User: Which surface does this minibinder cover on its target, a DUF2087 domain-containing protein from Chloroflexota?
Target: MSVISRDEFSRRFLSLVLNQTLLPKKRTDLHLLLYSATLSLQPETSYSEKEINEQLQTWCLTFGKNMGLDYVSLRRALVDEGFLHRDSSGNQYTLDLTPFSDQFDPEIRSLDLPQLLKEAIEVKERRKQEYLNRSKGNP
Starting binder: QEAEEELEELEEELEEAEEENERIENRDIIQLIDVMQRMPNQPNPKAFQEYLKAFQRRMDKRRKKFKKFKKKMKKKLKKLRKKHHHH

This is the structural model for those sequences.
């Protein structure tokens, strides 16, 4: 099983966020998306439900719009797939990346995903404007 | 022939409205990213949380309004297609 590189992760993440209208059903795509939602979290750190919800809400507003993803659904998916562990009291969540450490290059965690998305949107808008100018100006 | 032109015009109008809505949502996302980059000392301070709540409400209202608009347009398309078939 090959490790997903920083560049491959960036390409696949942007493709999912920009093109998908539903949470991915393919497990490898789902795990890539969920892994991206953990980048703002620290390993081995305990978070209250409020703290987790705030981080996940930010992610959903930034990246989850096309998928119609809300932060409750995202948190549930993160728990179900093993990224987050809820303690027995139900008050604390801990990030566990151990099961995924052989799948994702550690350099992925240094990515600035909001900046990547901003640049991708700007490129898309520039290309659309260039196409429209060509259609108006020259045969 | 005239009914066919009306169908094409309405379909184009819906497509243009979908593109405009996408443009507005992309602008809003870029604004959110710009706000995130200007806010020092993560994680989410209280002022940022109030901004996120307002942003979410605005997005939800716009999405709901646009969904209602699309529903109206689809009803119009359905009526025009029936009229085209009968005439």
């Amino acid at each position: 099983m090959s490790v997903i590189s920083r560049d491959e992760f960036s390409r696949r993440f942007l493709s999912l966020v920009l093109n998908q209208t539903l949470l991915p059903k393919k497990r490898t795509d789902l795990h890539l998306l969920l892994y991206s939602a953990t980048l703002s979290l620290q390993p081995e750190t305990s978070y209250s439900e409020k703290e987790i919800n705030e981080q996940l809400q930010t992610w959903c507003l930034t990246f989850g719009k096309n998928m119609g993803l809300d932060y409750v659904s995202l948190r549930r998916a993160l728990v179900d797939e093993g990224f987050l562990h809820r303690d027995s009291s139900g008050n604390q969540y801990t990030l566990d990346l151990t099961p995924f450490s052989d799948q994702f290059d550690p350099e992925i965690r240094s990515l600035d995903l909001p900046q990547l998305l901003k640049e991708a949107i700007e490129v898309k808008e520039r290309r659309k404007q260039e196409y429209l100018n060509r259609s108006k100006g020259n045969p | 022939q005239e009914a066919e032109e009306e169908l094409e015009e309405l379909e184009e109008e819906l497509e243009e409205a979908e593109e405009e809505n996408e443009r507005i949502e992309n602008r809003d996302i870029i604004q959110l990213i710009d706000v995130m980059q200007r806010m020092p000392n993560q994680p989410n301070p209280k002022a940022f949380q109030e901004y996120l709540k307002a942003f979410q409400r605005r997005m939800d209202k716009r999405r709901k309004k646009f969904k209602k608009f699309k529903k109206k347009m689809k009803k119009k398309l359905k009526k025009l297609r029936k009229k085209h078939h009968h005439h």

Reply: Its two helices cover a helical face where the target's Leu61, Pro114, Leu117 and Ile121 lie among lysines and glutamates. All structures and outcomes here are computed, so experiments might disagree. Mutated residues are always the binder's, and their partners the target's. Each variant is built on and compared with the incumbent, the best design so far.

User: What does Glu25Asp/Leu32Gln/Phe48Met do? Glu25 salt-bridges Lys65, Leu32 packs against Leu61 and Thr62, and Phe48 grazes Thr58.

Reply: Predicted affinity falls. Gln32 hydrogen-bonds to Lys65 and Leu61's backbone, but Asp25 and Met48 have no stable partners, and binder Ile33 and Met36 lose packing. The new bonds probably cannot replace buried nonpolar surface.

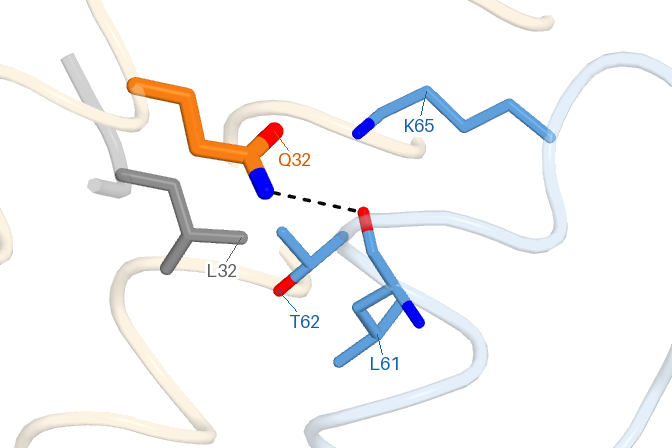
Leu32Gln beside Leu61, Thr62 and Lys65, with the old side chain gray, the new orange and target residues blue. These views use one predicted model apiece and draw its polar contacts as dashes; the discussion ignores those that don't recur across predictions.

User: And Glu22Gln/Asn44His/Phe48Tyr/Phe55Leu? Glu22 pairs with Lys124, Asn44 is free, Phe48 grazes Thr58 and Phe55 meets Leu61.

Reply: Computed binding holds about level. Tyr48 hydrogen-bonds to Thr58, perhaps offsetting the lost salt bridge. Leu55 still meets Leu61, while Gln22 and His44 only skim the target.

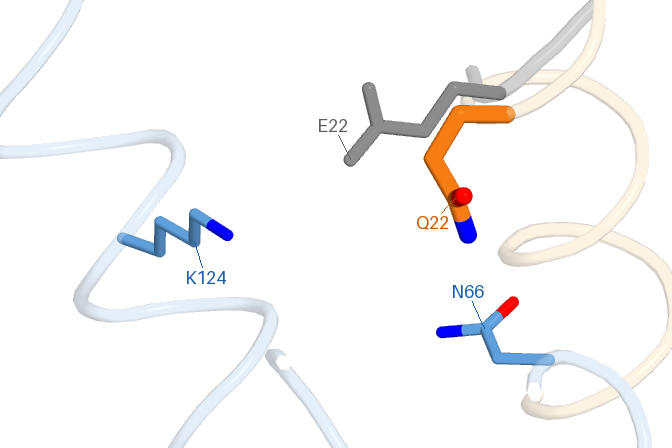
Glu22Gln with the target's Asn66 and Lys124.

User: What about Glu22Gln/Ile29Tyr/Gln56Ile/Arg63Gln? Besides Glu22's bridge, Ile29 and Arg63 lean on Lys65, and Gln56 on Leu61.

Reply: Predicted affinity falls sharply, and no reliable bound arrangement emerges. Tyrosine may crowd position 29, but there are no contacts to confirm that.

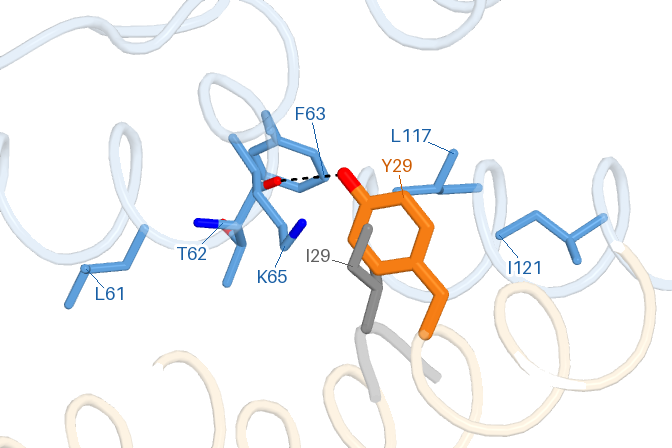
Ile29Tyr amid the target's Leu61, Thr62, Lys65 and Ile121.

User: Glu25Tyr/Ile29Val changes two residues touching Lys65. What follows?

Reply: Predicted affinity barely moves. Tyr25 lies against Lys65 and Val29 brushes the nonpolar patch, suggesting that Glu25's salt bridge is dispensable.

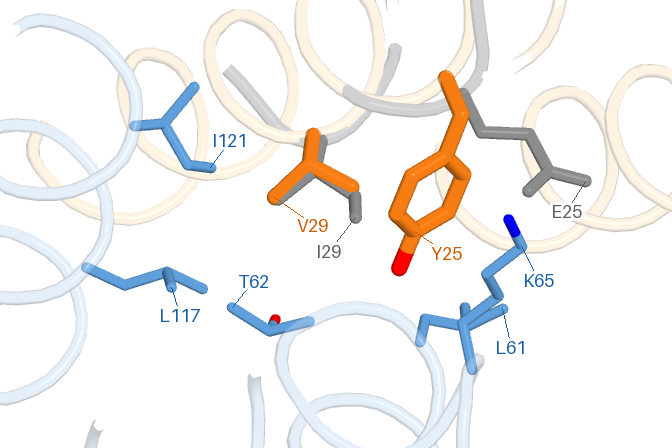
Ile29Val and Glu25Tyr near the target's Leu61, Lys65 and Ile121.

User: And Gln37Ile/Gln49Asp/Arg63Glu? Gln37 hydrogen-bonds to Gln115, Gln49 rests on Glu54, and Arg63 on Lys65.

Reply: Computed binding goes far down. Glu63 salt-bridges Lys65, but Ile37 cannot keep the hydrogen bond, and Asp49 sits near Glu54, probably repelling it.

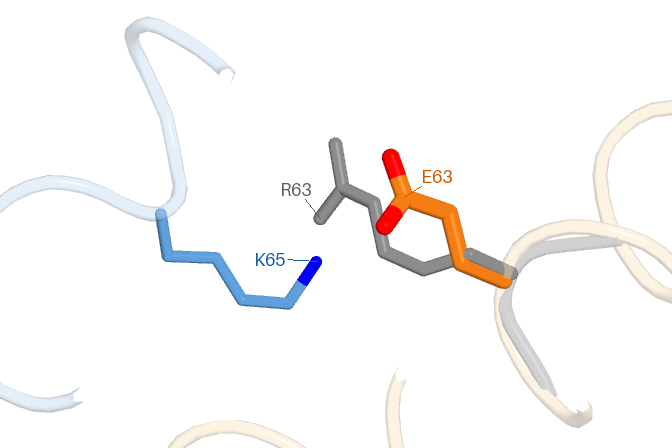
Arg63Glu with the target's Lys65.

User: How about Asp34Tyr/Gln37Leu, replacing the partners of Lys118 and Gln115?

Reply: Predicted affinity falls. Neither new residue holds a contact, although binder Glu22 gains a bridge to Lys128. This polar edge apparently favors charge pairing and hydrogen bonding.

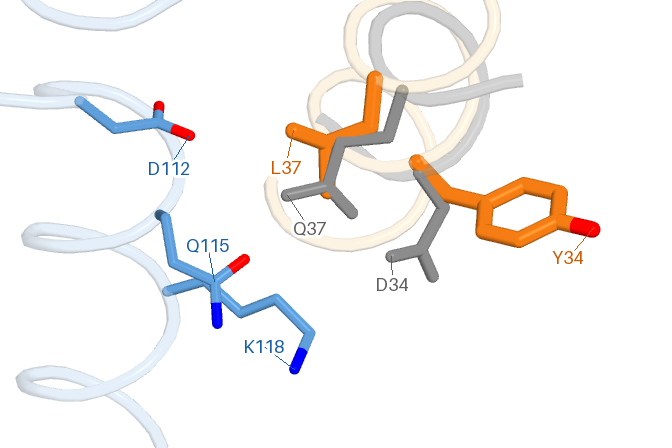
Gln37Leu and Asp34Tyr near the target's Asp112, Gln115 and Lys118.

User: What of Gln49Met/Phe55Tyr/Gln56Glu/Lys72Arg? Gln49 touches Glu54, Phe55 and Gln56 touch Leu61, and Lys72 has no partner.

Reply: Computed binding goes up, making this the incumbent. Met49 and Glu56 keep those contacts, Tyr55 only grazes Leu61, and Arg72 stays free. Binder Phe48 and Leu52 settle onto Thr58, so the second helix may seat better.

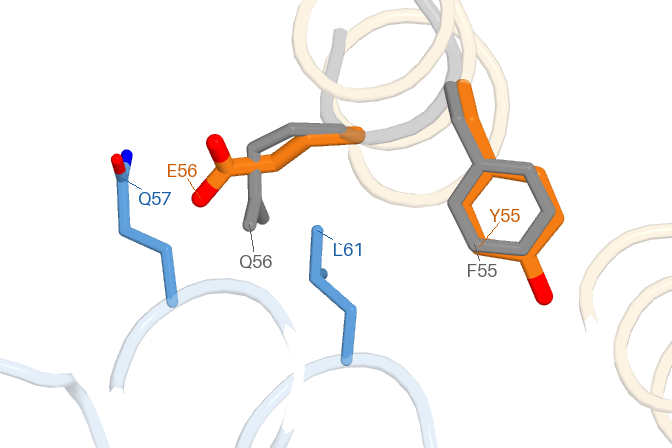
Gln56Glu and Phe55Tyr beside the target's Gln57 and Leu61.

User: And Phe48Leu/Met49Phe/Glu56Val/Arg63Asp? These touch Thr58, Glu54, Leu61 and Lys65 respectively, with Arg63 also bonding to that lysine's backbone.

Reply: Predicted affinity falls steeply. Phe49 and Val56 still pack, but Leu48 disengages, Asp63 hardly reaches Lys65, and binder Leu52 leaves Thr58 and Leu61. The second helix seems to lose its footing.

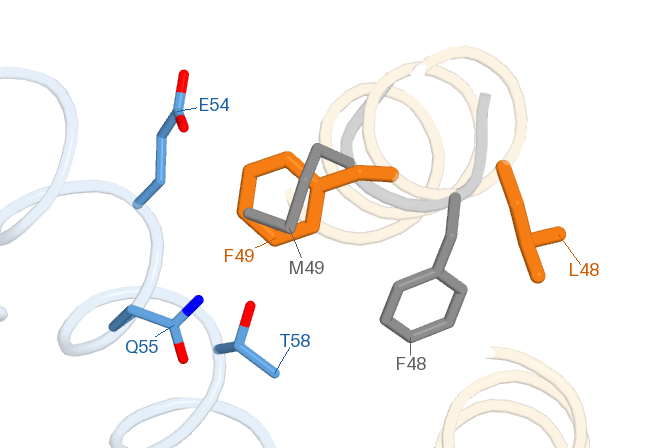
Met49Phe and Phe48Leu near the target's Glu54, Gln55 and Thr58, with the old binder overlaid on the new pose.

User: What about Leu32Ala/Ile33Leu/Phe48Tyr? Leu32 covers Leu61 and Thr62; Ile33 covers Pro114, Leu117 and Lys118; Phe48 covers Thr58.

Reply: Down goes computed binding. Leu33 adds Thr62 and Phe63, and Tyr48 hydrogen-bonds to Thr58, but Ala32 scarcely reaches Thr62. Losing leucine's bulk there plausibly outweighs the gains.

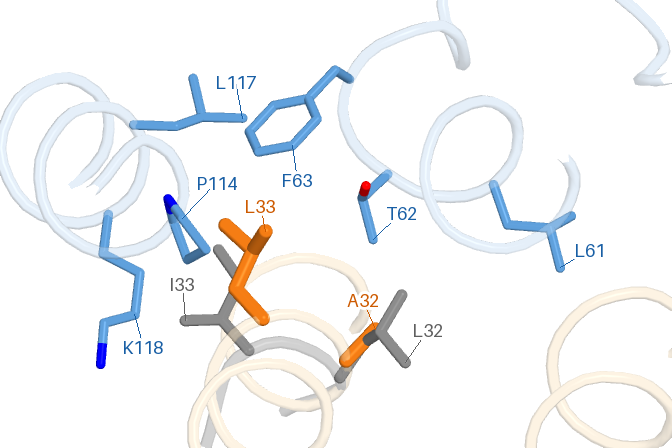
Ile33Leu and Leu32Ala amid the target's Leu61, Thr62, Phe63 and Leu117.

User: And Asp34Trp/Met49Asn/Glu56Tyr/Arg63Glu, where the old residues engage Lys118, Glu54, Leu61 and Lys65 respectively?

Reply: Predicted affinity falls a long way. Tyr56 keeps Leu61 and Glu63 bridges to Lys65, but Trp34 finds no partner and Asn49 barely meets Glu54. The new bridge seems a poor trade for Asp34's bridge and Arg63's backbone bond.

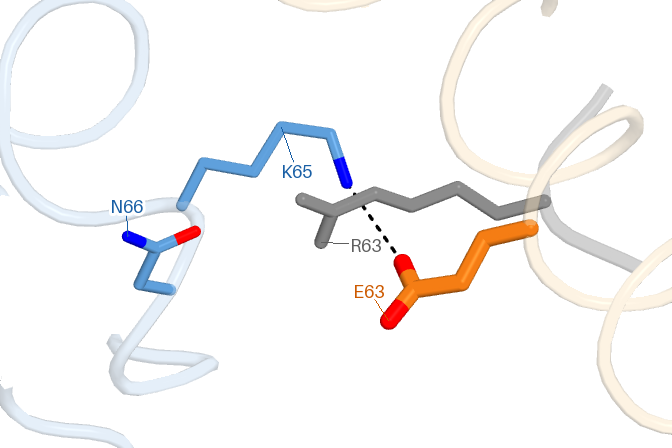
Arg63Glu beside the target's Lys65 and Asn66.

User: What does Glu19Leu/Arg23Ser do? Glu19 has no steady partner, and Arg23 brushes Glu125.

Reply: Predicted affinity rises, and both mutations join the incumbent. Leu19 packs against Lys128 and bonds to it through the binder's backbone, while Ser23 hydrogen-bonds to Glu125 and Lys128. Serine's small size may let the helices approach.

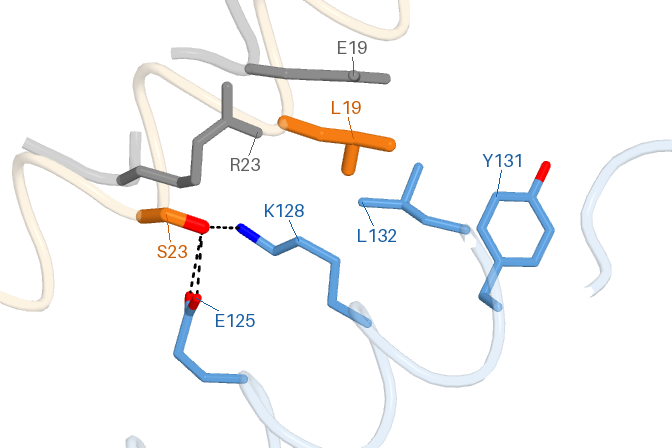
Glu19Leu and Arg23Ser near the target's Glu125, Lys128, Tyr131 and Leu132.

User: And Ala3Glu/Ser23Arg/Met49Gln? Ala3 is free, Ser23 has those hydrogen bonds, and Met49 rests on Glu54 and Gln57.

Reply: Computed binding goes down. Glu3 and Arg23 lack stable contacts, Gln49 only skims Glu54, and binder Leu19 loses its backbone bond. Either reversal could be responsible.

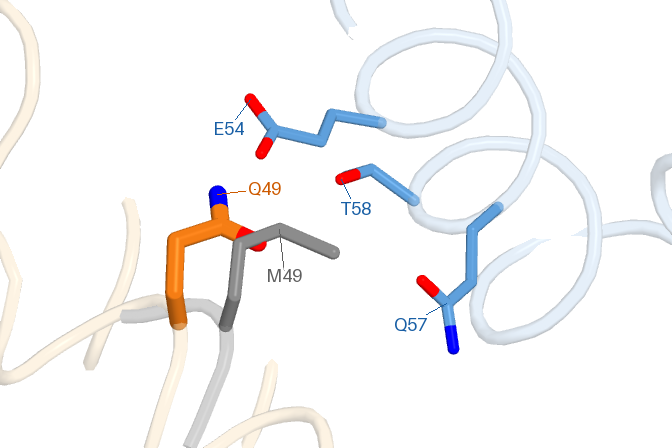
Met49Gln beside the target's Glu54, Gln57 and Thr58.

User: How about Glu22Asp/Ser23Arg/Tyr55His/Arg63Gln? Glu22 bridges Lys124 and Lys128, Ser23 bonds to Glu125 and Lys128, Tyr55 grazes Leu61, and Arg63 holds Lys65.

Reply: Predicted affinity falls. Asp22 bridges only Lys128, Arg23 brushes Glu125, and His55 and Gln63 disengage. Binder Leu19's backbone bond vanishes again, suggesting that arginine at 23 disturbs it.

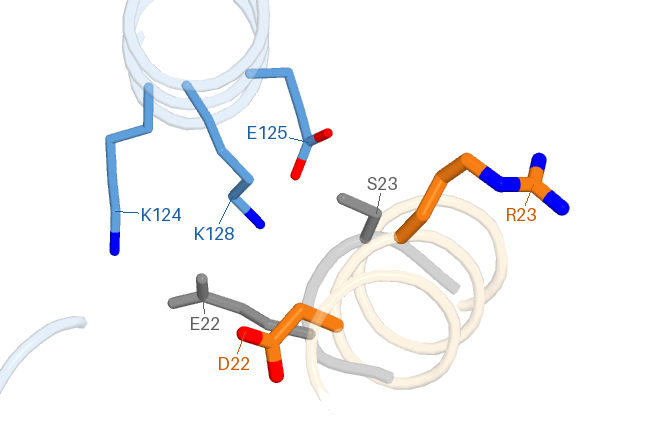
Glu22Asp and Ser23Arg near the target's Lys124, Glu125 and Lys128.

User: And Ile30Tyr/Leu52Ile? Ile30 lies on Lys118 and Ile121, and Leu52 on Thr58 and Leu61.

Reply: Computed binding goes down. Tyr30 gives up Ile121 for a hydrogen bond to Glu122, and Ile52 exchanges Thr58 for Gln57. The original nonpolar fit is probably worth more.

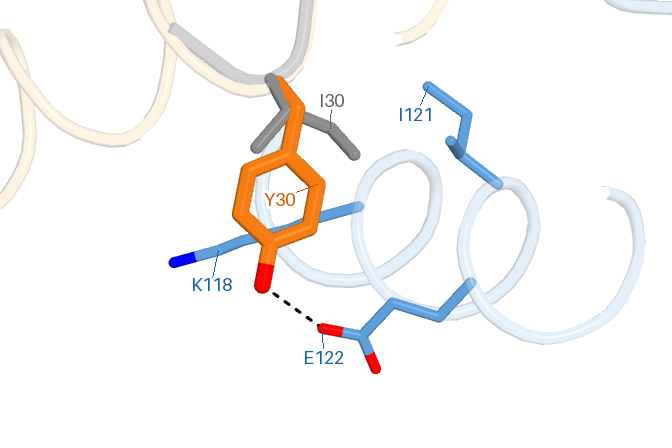
Ile30Tyr with the target's Lys118, Ile121 and Glu122.

User: What about Glu12Tyr/Ile30Tyr/Ile33Trp/Met59Glu? Glu12 is free, both isoleucines sit in the patch around Lys118, and Met59 touches Lys65.

Reply: Predicted affinity falls drastically, leaving no trustworthy model of the complex. Two large rings may overfill the patch, though no single mutation can be blamed.

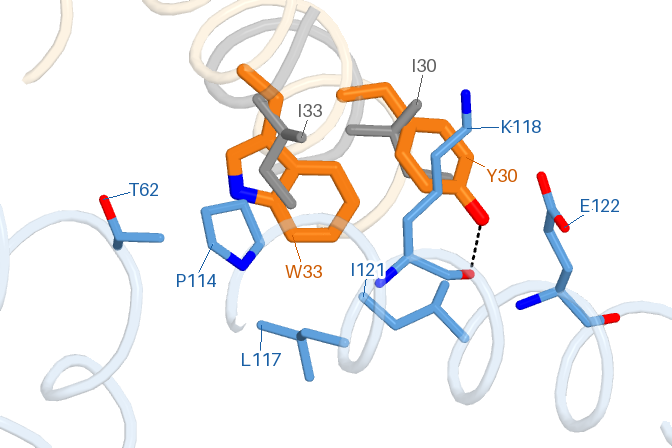
Ile33Trp and Ile30Tyr amid the target's Pro114, Leu117, Lys118 and Ile121.

User: And Glu12Trp/Ile29Thr/Pro40Met? Of these, only Ile29 has a steady partner, Ile121.

Reply: Computed binding goes up, giving a new incumbent. Trp12 lies across Tyr131, Leu132 and Ser135, probably usefully extending the interface. Thr29 keeps Ile121 and hydrogen-bonds to Lys65, as binder Tyr55 now does too. Met40 stays free.

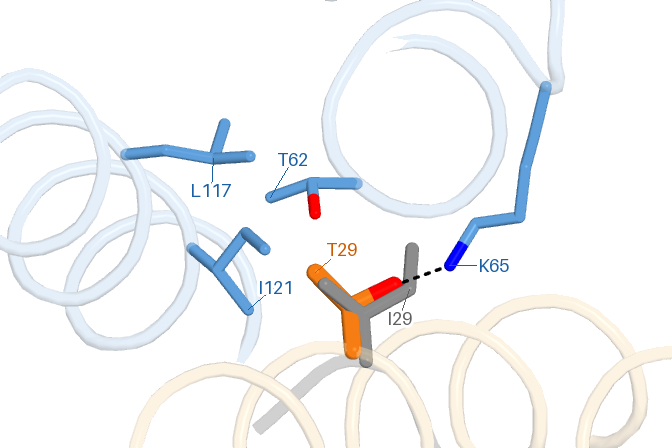
Ile29Thr among the target's Thr62, Lys65, Leu117 and Ile121.

User: What of Glu22Asp/Tyr55Phe? Glu22 bridges Lys124 and Lys128, while Tyr55 touches Leu61 and bonds to Lys65.

Reply: Predicted affinity is essentially unchanged, so the incumbent stays. Asp22 keeps Lys128 and Phe55 keeps Leu61, suggesting that the lost polar contacts matter little.

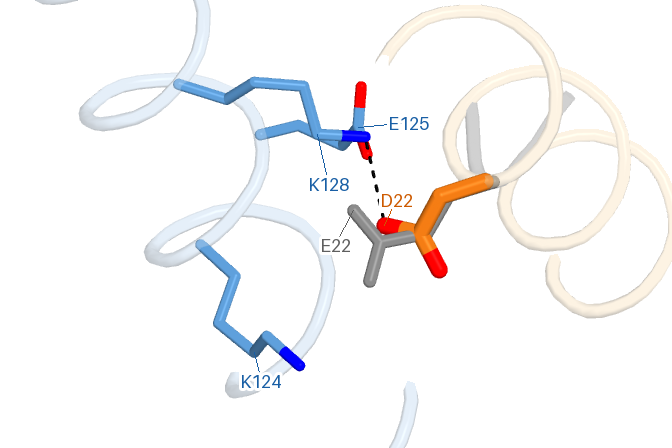
Glu22Asp near the target's Lys124, Glu125 and Lys128.

User: Which design is best overall, and what does this target want?

Reply: The best carries Glu12Trp/Glu19Leu/Arg23Ser/Ile29Thr/Pro40Met/Gln49Met/Phe55Tyr/Gln56Glu/Lys72Arg, with a confidently modelled interface and predicted affinity far above the start.
Final binder: QEAEEELEELEWELEEAELENESIENRDTIQLIDVMQRMMNQPNPKAFMEYLKAYERRMDKRRKKFKKFKKRMKKKLKKLRKKHHHH

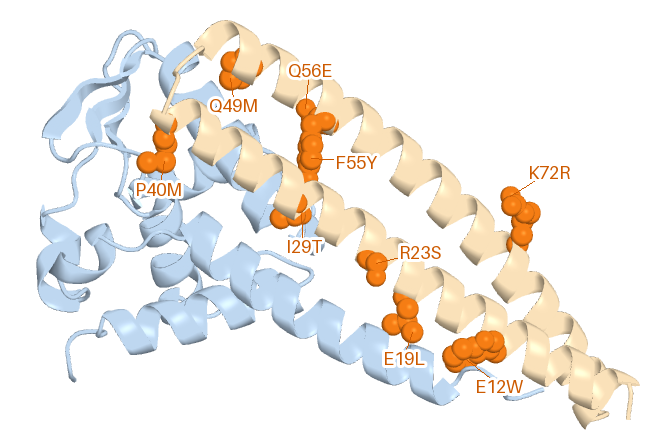
The final complex, with the target pale blue, the binder pale orange and side chains that differ from the start as orange spheres.

The predictions favor aliphatic binder residues at 30, 32, 33 and 52 over the target's nonpolar patch, with an aromatic at 48 and methionine at 49 alongside. Binder Trp12 and Leu19 extend that packing to Tyr131 and Leu132. Around it, they favor small polar side chains at 23 and 29, an acid at 34 facing Lys118, glutamine at 37 facing Gln115, and arginine at 63 reaching Lys65's backbone. Binder positions 22, 25 and 55 appear more tolerant.

Because mutations come in groups, individual credit is uncertain. Still, the predictions argue against large rings at 29, 30, 33 or 34, a small or polar residue at 32, an acid at 49 beside Glu54, and trading away Arg63, even for a salt bridge.